Scientist: This site on the regulatory subunit domain of acetolactate synthase 3, from Sphingomonadales, offers a strand edge with exposed backbone groups, a greasy patch and scattered charges. How does a 63-residue minibinder make up for the water it displaces there?

The target sequence: MSHRLEIDFAMNEGAVLRMIGLVERRGFEVRGIRMTEAGDGRGALALDLRPRDAGRNLGIVAGHLQRLYDVEAVCCFSPEPTQGTVQ

The starting binder: PKKELYIGNDEIEALAEEVKRYRGNREKQKEIVRDFLRRKEPTEKIPDQNLEALLELLIRKAQ

The predicted pose of the binder on its target:
Amino acid sequence: MSHRLEIDFAMNEGAVLRMIGLVERRGFEVRGIRMTEAGDGRGALALDLRPRDAGRNLGIVAGHLQRLYDVEAVCCFSPEPTQGTVQ
Amino acid sequence: PKKELYIGNDEIEALAEEVKRYRGNREKQKEIVRDFLRRKEPTEKIPDQNLEALLELLIRKAQ
Repeated sequence: MSHRLEIDFAMNEGAVLRMIGLVERRGFEVRGIRMTEAGDGRGALALDLRPRDAGRNLGIVAGHLQRLYDVEAVCCFSPEPTQGTVQ
Repeated sequence: PKKELYIGNDEIEALAEEVKRYRGNREKQKEIVRDFLRRKEPTEKIPDQNLEALLELLIRKAQ
């Protein structure tokens, strides 16, 4: 199973650290990092994730990320347990 | 022009092992991460926040 977050954010000091720290504290292991600079002090962060425990909800983490001052938008992508072959 | 930096899991794991070898030596750990980021983006100044974020992740993985 793979999980992914895509985050548009203002590149304030410590923003990336705050986002990665929040994701890790909420039980997702970061397995890949993509950083894109758009100019004008804005950036995009894409994280490839793995839940550390069963039952972790990436949508809840996305909601917490959205409340950060730095964060403009969050999209989350999770495996679909009712449609796939996931046991 | 947009700039992109990608760090995959294999790279994260290799860096974590290297960082683990220098447990207790924060300056050497920073140097390892800085050298890696320089190789990925040789023409760019690396923001301190990106270095610190990556180092924190690597230290957690090295435990």

Colleague: It begins by pairing its first strand with the target's, from R31 to E37, and laying its third helix against target V16, L17 and V30. All structures and binding effects here are computed, not measured. Each mutant is compared with the template, the best design so far.

Scientist: Binder P1 has no steady contact with the target. Does P1→S reduce predicted binding?

Colleague: No, it holds. Serine only grazes target E37, so this end probably contributes little. The template stays.

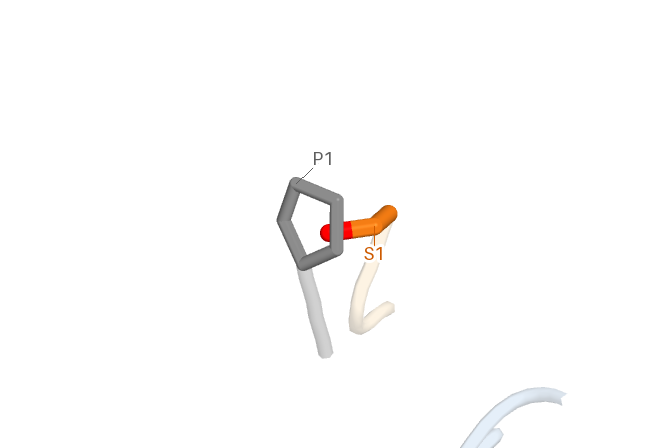
P1→S, with no target residue near enough to draw; close-ups show old side chains in gray, new ones in orange and target residues in blue. These views use one predicted model apiece and draw its polar contacts as dashes; the text counts only contacts that most of the models share.

Scientist: Binder L5 rests against target M35 and shares a backbone hydrogen bond with it. True or false: L5→A would boost predicted affinity.

Colleague: False; it drops sharply, and no reliable pose emerges. Alanine keeps the backbone groups, but a methyl may be too small to support the strand in place.

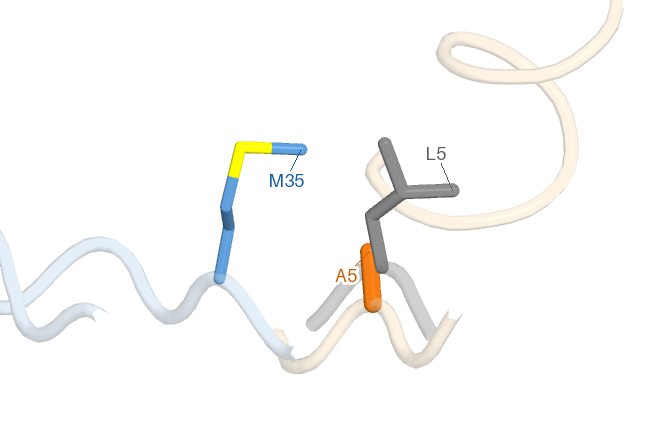
L5→A beside target M35.

Scientist: Binder I7 pairs backbones with target I33, and binder L57 leans on target V30. Describe the change in predicted affinity from I7→N/L57→F.

Colleague: It falls steeply, with no convincing bound arrangement. Asparagine puts a polar group in a hydrophobic position and phenylalanine may crowd the helix, but their effects can't be separated.

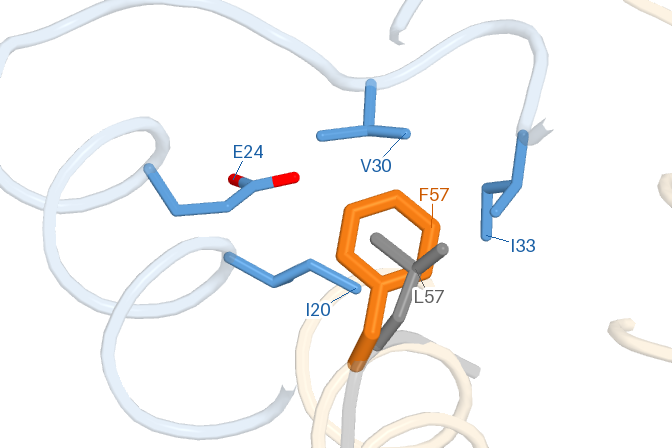
L57→F, laid onto the template's pose, with target I20, E24, V30 and I33.

Scientist: Binder Y6 lies against target R34. Is Y6→E bad news for binding?

Colleague: Yes, predicted binding weakens, and the pose is uncertain. Glutamate could pair with arginine, but in this template that may not repay losing the ring's broad surface.

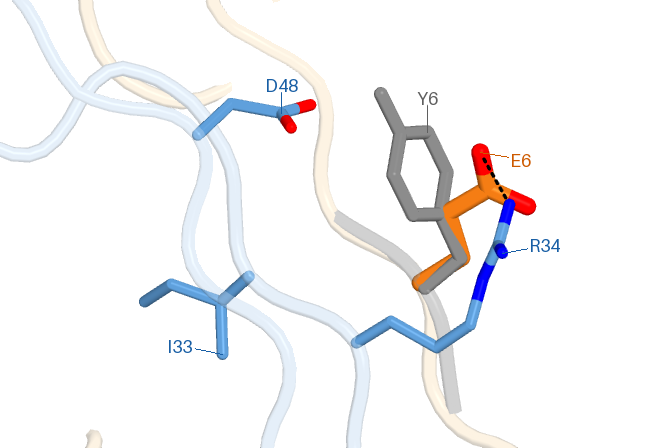
Y6→E with target I33, R34 and D48.

Scientist: Binder E4 also touches target R34, forming a salt bridge. With E4→H, would you call the modelled binder stronger or weaker?

Colleague: Neither; it's comparable. Histidine contacts target R34 and T36 without the salt bridge, suggesting that the charge pair is replaceable. We still have the starting template.

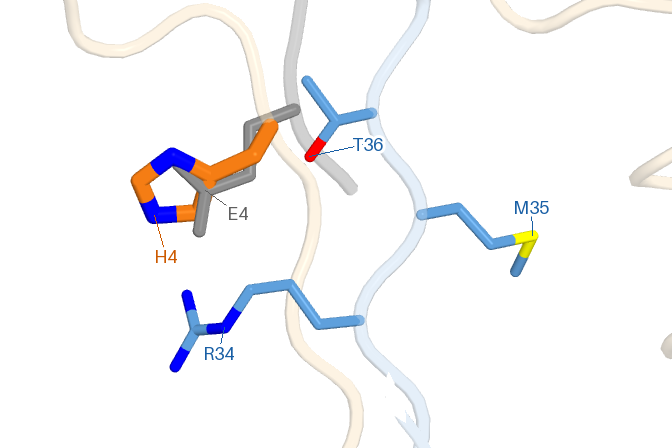
E4→H with target R34, M35 and T36.

Scientist: Binder Y6 touches target R34, and binder I12, in the first helix, touches target R31. What would you expect from Y6→E/I12→L?

Colleague: Expect stronger binding, probably. E6 forms a salt bridge with target R34, L12 keeps the R31 contact, and binder K61 gains a hydrogen bond to target V30's backbone. Since Y6→E alone fares worse, leucine makes the difference in this pairing, perhaps by seating the helix better. This mutant becomes the template, with both mutations.

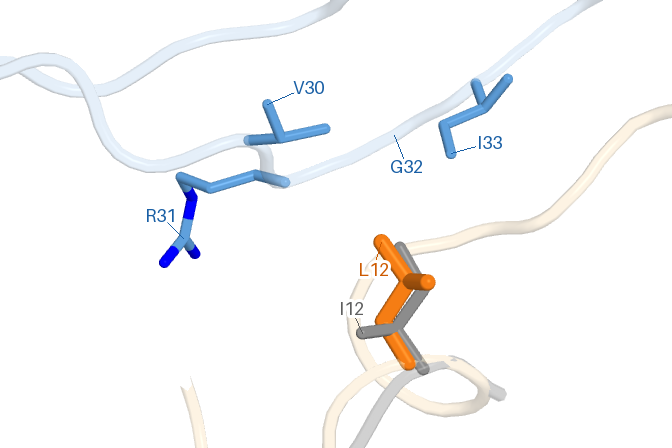
I12→L with target V30, R31, G32 and I33.

Scientist: Binder N9 nestles against target R31, and their backbones hydrogen-bond. Does N9→S reduce predicted binding?

Colleague: Yes, greatly, and no dependable pose remains. Serine could make the same backbone bond, so asparagine's side chain probably matters, through its packing or by shaping the start of the helix.

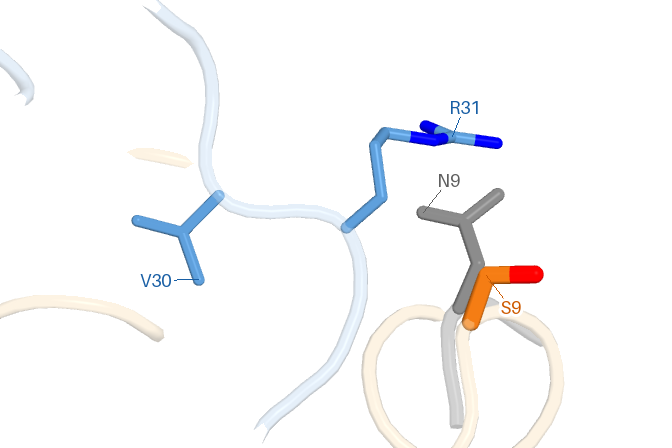
N9→S with target V30 and R31.

Scientist: Back to binder L5, with its packing and backbone bond to target M35. True or false: L5→V would raise predicted affinity.

Colleague: False; it stays level, and we keep leucine. Valine preserves both interactions. Given the alanine result, a branched hydrophobic group seems to supply enough bulk, and valine suits strands well.

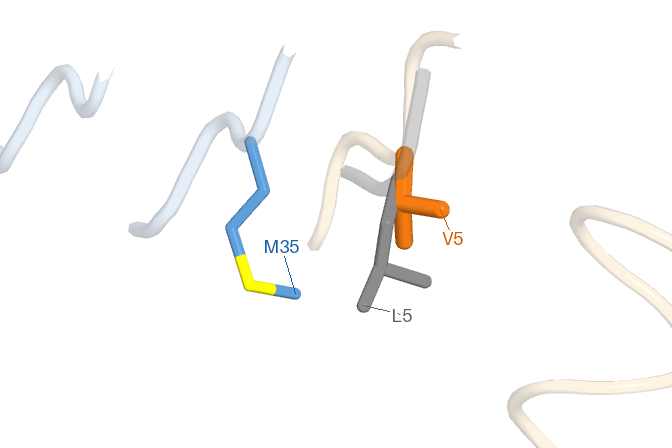
L5→V beside target M35.

Scientist: In this template, binder E4 has its salt bridge to target R34 and touches T36. How does predicted affinity change with E4→W?

Colleague: It holds steady, so E4 stays. Tryptophan spreads over target M35, T36 and E37 and adds a backbone bond to M35, while the backbone bond to E37 passes from binder K3 to K2. The new surface may simply offset what is lost.

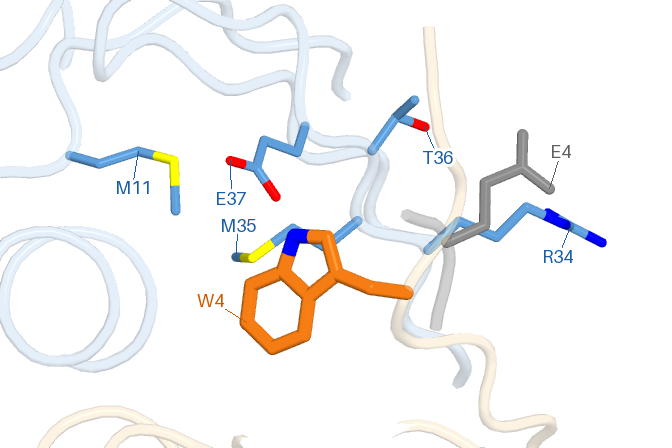
E4→W with target M11, R34, M35, T36 and E37.

Scientist: Binder L12 sits against target R31. Would L12→V be bad news?

Colleague: Yes, predicted binding is much weaker, with no trustworthy pose. Valine is shorter and, like isoleucine, branches next to the backbone, which helices tolerate less well. With E6 present, both fare worse than leucine, so shape seems to count.

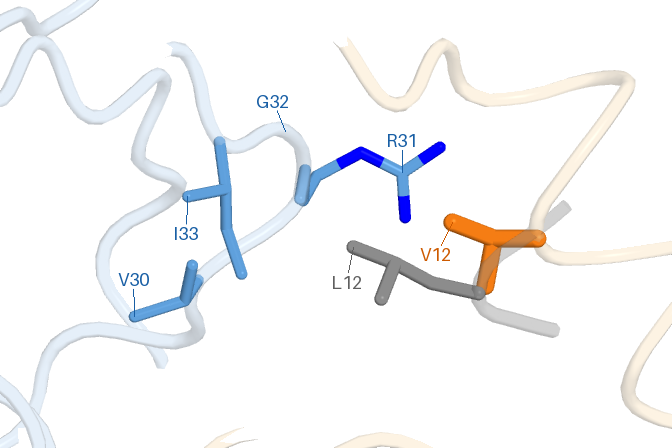
L12→V with target V30, R31, G32 and I33.

Scientist: Binder A53 meets target V16 and L17. Does A53→M give a stronger or weaker binder in the model?

Colleague: Neither, and alanine stays. Methionine also reaches target I20 and I33, but binder L5 loses its packing with target M35, and binder L57 with target E24. The extra bulk may displace its neighbors.

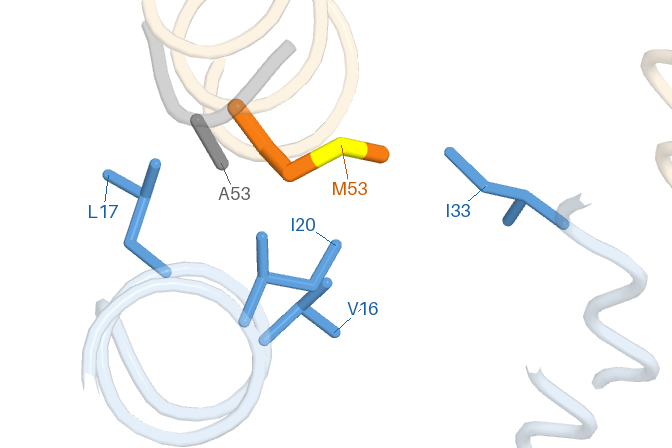
A53→M with target V16, L17, I20 and I33.

Scientist: Binder N50 now only brushes target V16. What would you expect from N50→I?

Colleague: Expect much stronger binding; this is the new template. Isoleucine settles against target V16 and M35, and binder Q49 gains contact with target M11, although binder L5 no longer packs with M35. Replacing a polar amide with hydrocarbon probably lets this greasy patch shed water more cheaply.

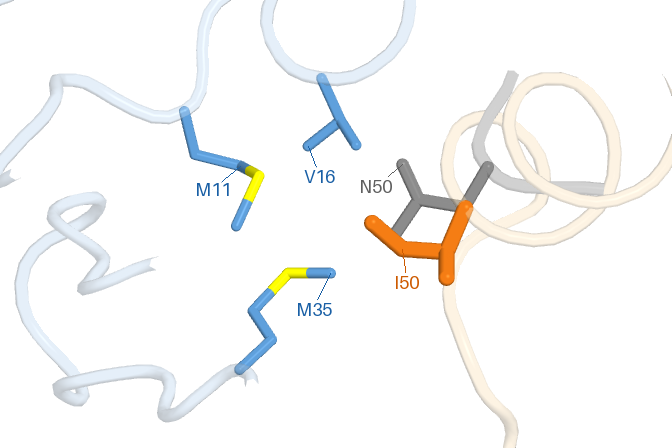
N50→I with target M11, V16 and M35.

Scientist: Binder Q49 touches target M11 and hydrogen-bonds to the backbone of target N12 and A15. Does Q49→E reduce predicted binding?

Colleague: Yes, it does. Glutamate shifts to target E13 and G14, bonding to G14's backbone. It cannot donate hydrogen bonds as glutamine can, and it brings negative charge near E13; either could explain the loss.

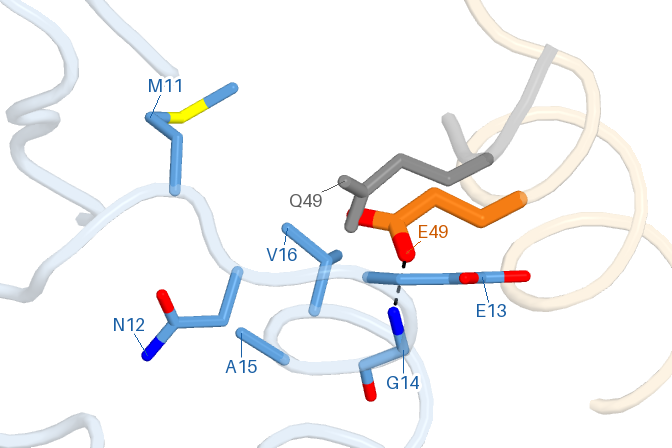
Q49→E with the target stretch from M11 to V16.

Scientist: Binder K2 touches target T36, and binder I7 pairs backbones with target I33. True or false: K2→R/I7→Q would improve predicted affinity.

Colleague: False; it plunges, and no credible pose is found. Both mutants with a polar residue at position 7 fare badly, which casts suspicion there, but each carries a second mutation.

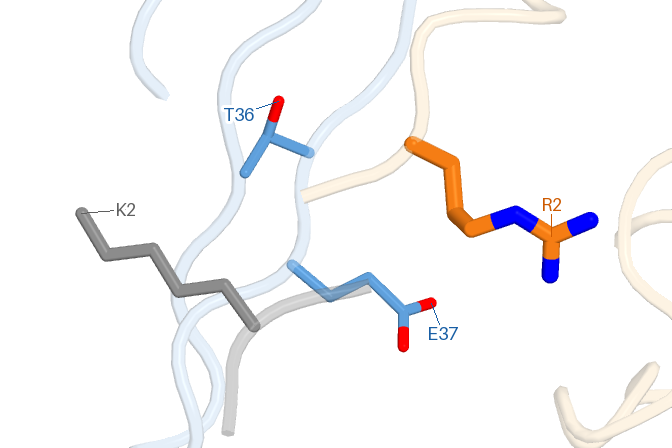
K2→R, laid onto the template's pose, with target T36 and E37.

Scientist: Binder K3 makes a backbone hydrogen bond with target E37. Describe the predicted effect of K3→R.

Colleague: Predicted affinity rises, and R3 joins the template. It keeps that bond and adds packing and a salt bridge with E37, plausibly because arginine's broad, charged tip meets the carboxylate more readily. Binder K2 also gains a backbone bond to E37, while binder E6 loses its salt bridge to target R34.

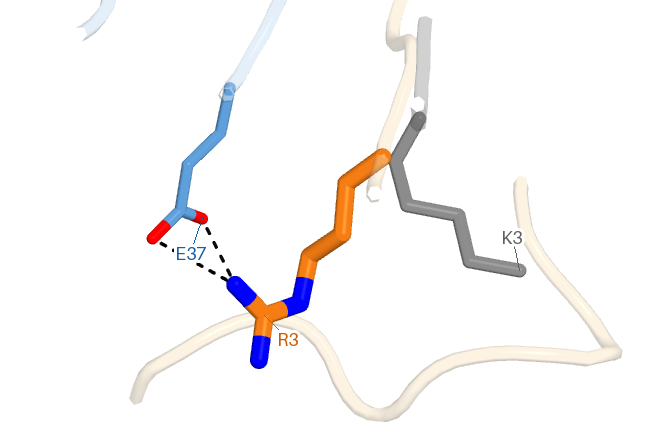
K3→R beside target E37.

Scientist: Binder E44, at the start of the third helix, has no lasting target contact. Is E44→P bad news?

Colleague: No, it's good news for predicted binding, and P44 is carried forward. Proline makes no steady contact either, but binder T43 now hydrogen-bonds to target E37, binder I46 packs against E37, and binder Q49 bonds to target M11's backbone. Binder R3's salt bridge and K2's backbone bond to E37 disappear. Proline may stiffen the helix start and so position its neighbors.

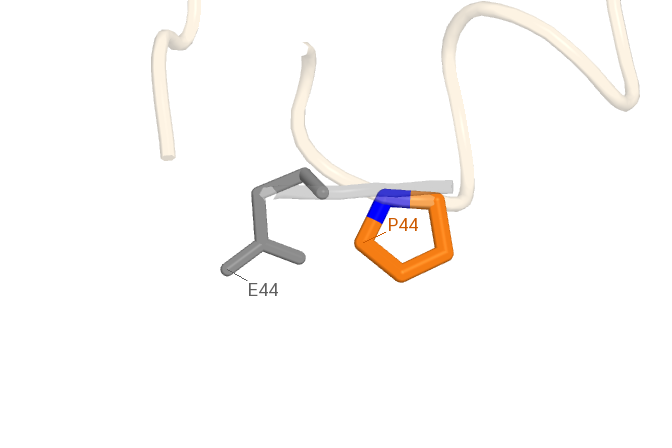
E44→P, with the old binder laid onto the new pose and no target residue near enough to draw.

Scientist: Binder L5 retains its backbone bond to target M35, and binder L54 just skims target I33. With L5→I/L54→V, is the predicted binding stronger or weaker?

Colleague: Weaker. The new residues keep those same contacts. Binder K45 gains a salt bridge to target E37 and binder I46 reaches target M35 and T36, but the T43 and Q49 hydrogen bonds just gained are lost. The helix may have shifted, though neither mutation can be singled out.

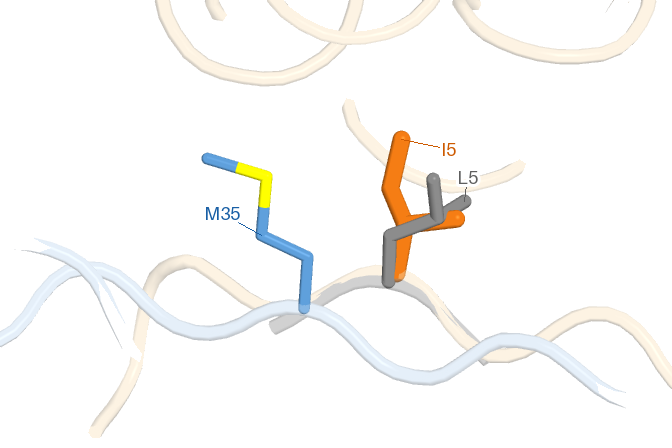
L5→I beside target M35.

Scientist: Which design comes out best overall?

Colleague: The one carrying K3→R/Y6→E/I12→L/E44→P/N50→I. It is predicted to bind far better than the start, with a confidently modelled interface in which binder E6 again forms its salt bridge to target R34.

Its sequence: PKRELEIGNDELEALAEEVKRYRGNREKQKEIVRDFLRRKEPTPKIPDQILEALLELLIRKAQ

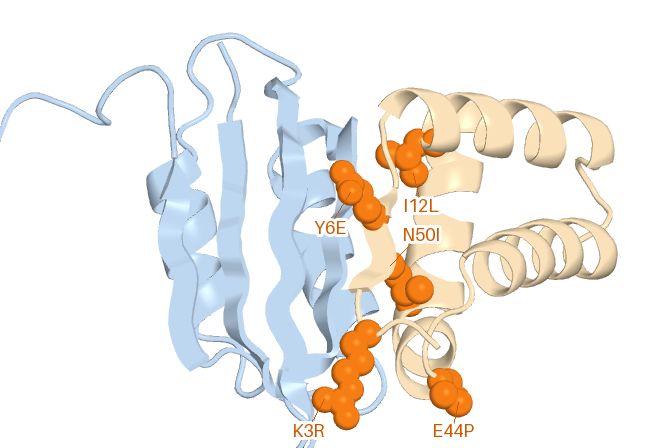
The final complex, with the target in pale blue, the binder in pale orange and side chains that differ from the start as orange spheres.

Scientist: So what does this target want from a binder?

Colleague: The predictions favor backbone pairing from binder positions 3, 5, 7 and 9 to target E37, M35, I33 and R31. They prefer arginine at 3, leucine or valine at 5, asparagine at 9 and, alongside E6, leucine at 12. Keeping 7 hydrophobic looks prudent, while position 4 tolerates quite different side chains.

On the third helix, they favor hydrophobic isoleucine at 50 against target M35, neutral glutamine at 49 for the loop around target M11, and proline at 44. Binder A53 and L57 cover target V16, L17 and V30, with no gain from methionine at 53. Binder R60 and K61 pair with target E24 and E29, though neither is varied here.

They argue against alanine at 5, serine at 9, valine at 12, negative charge at 49, and Y6→E without leucine at 12. Extra contacts alone are a poor guide, since large side chains can add them without improving predicted binding.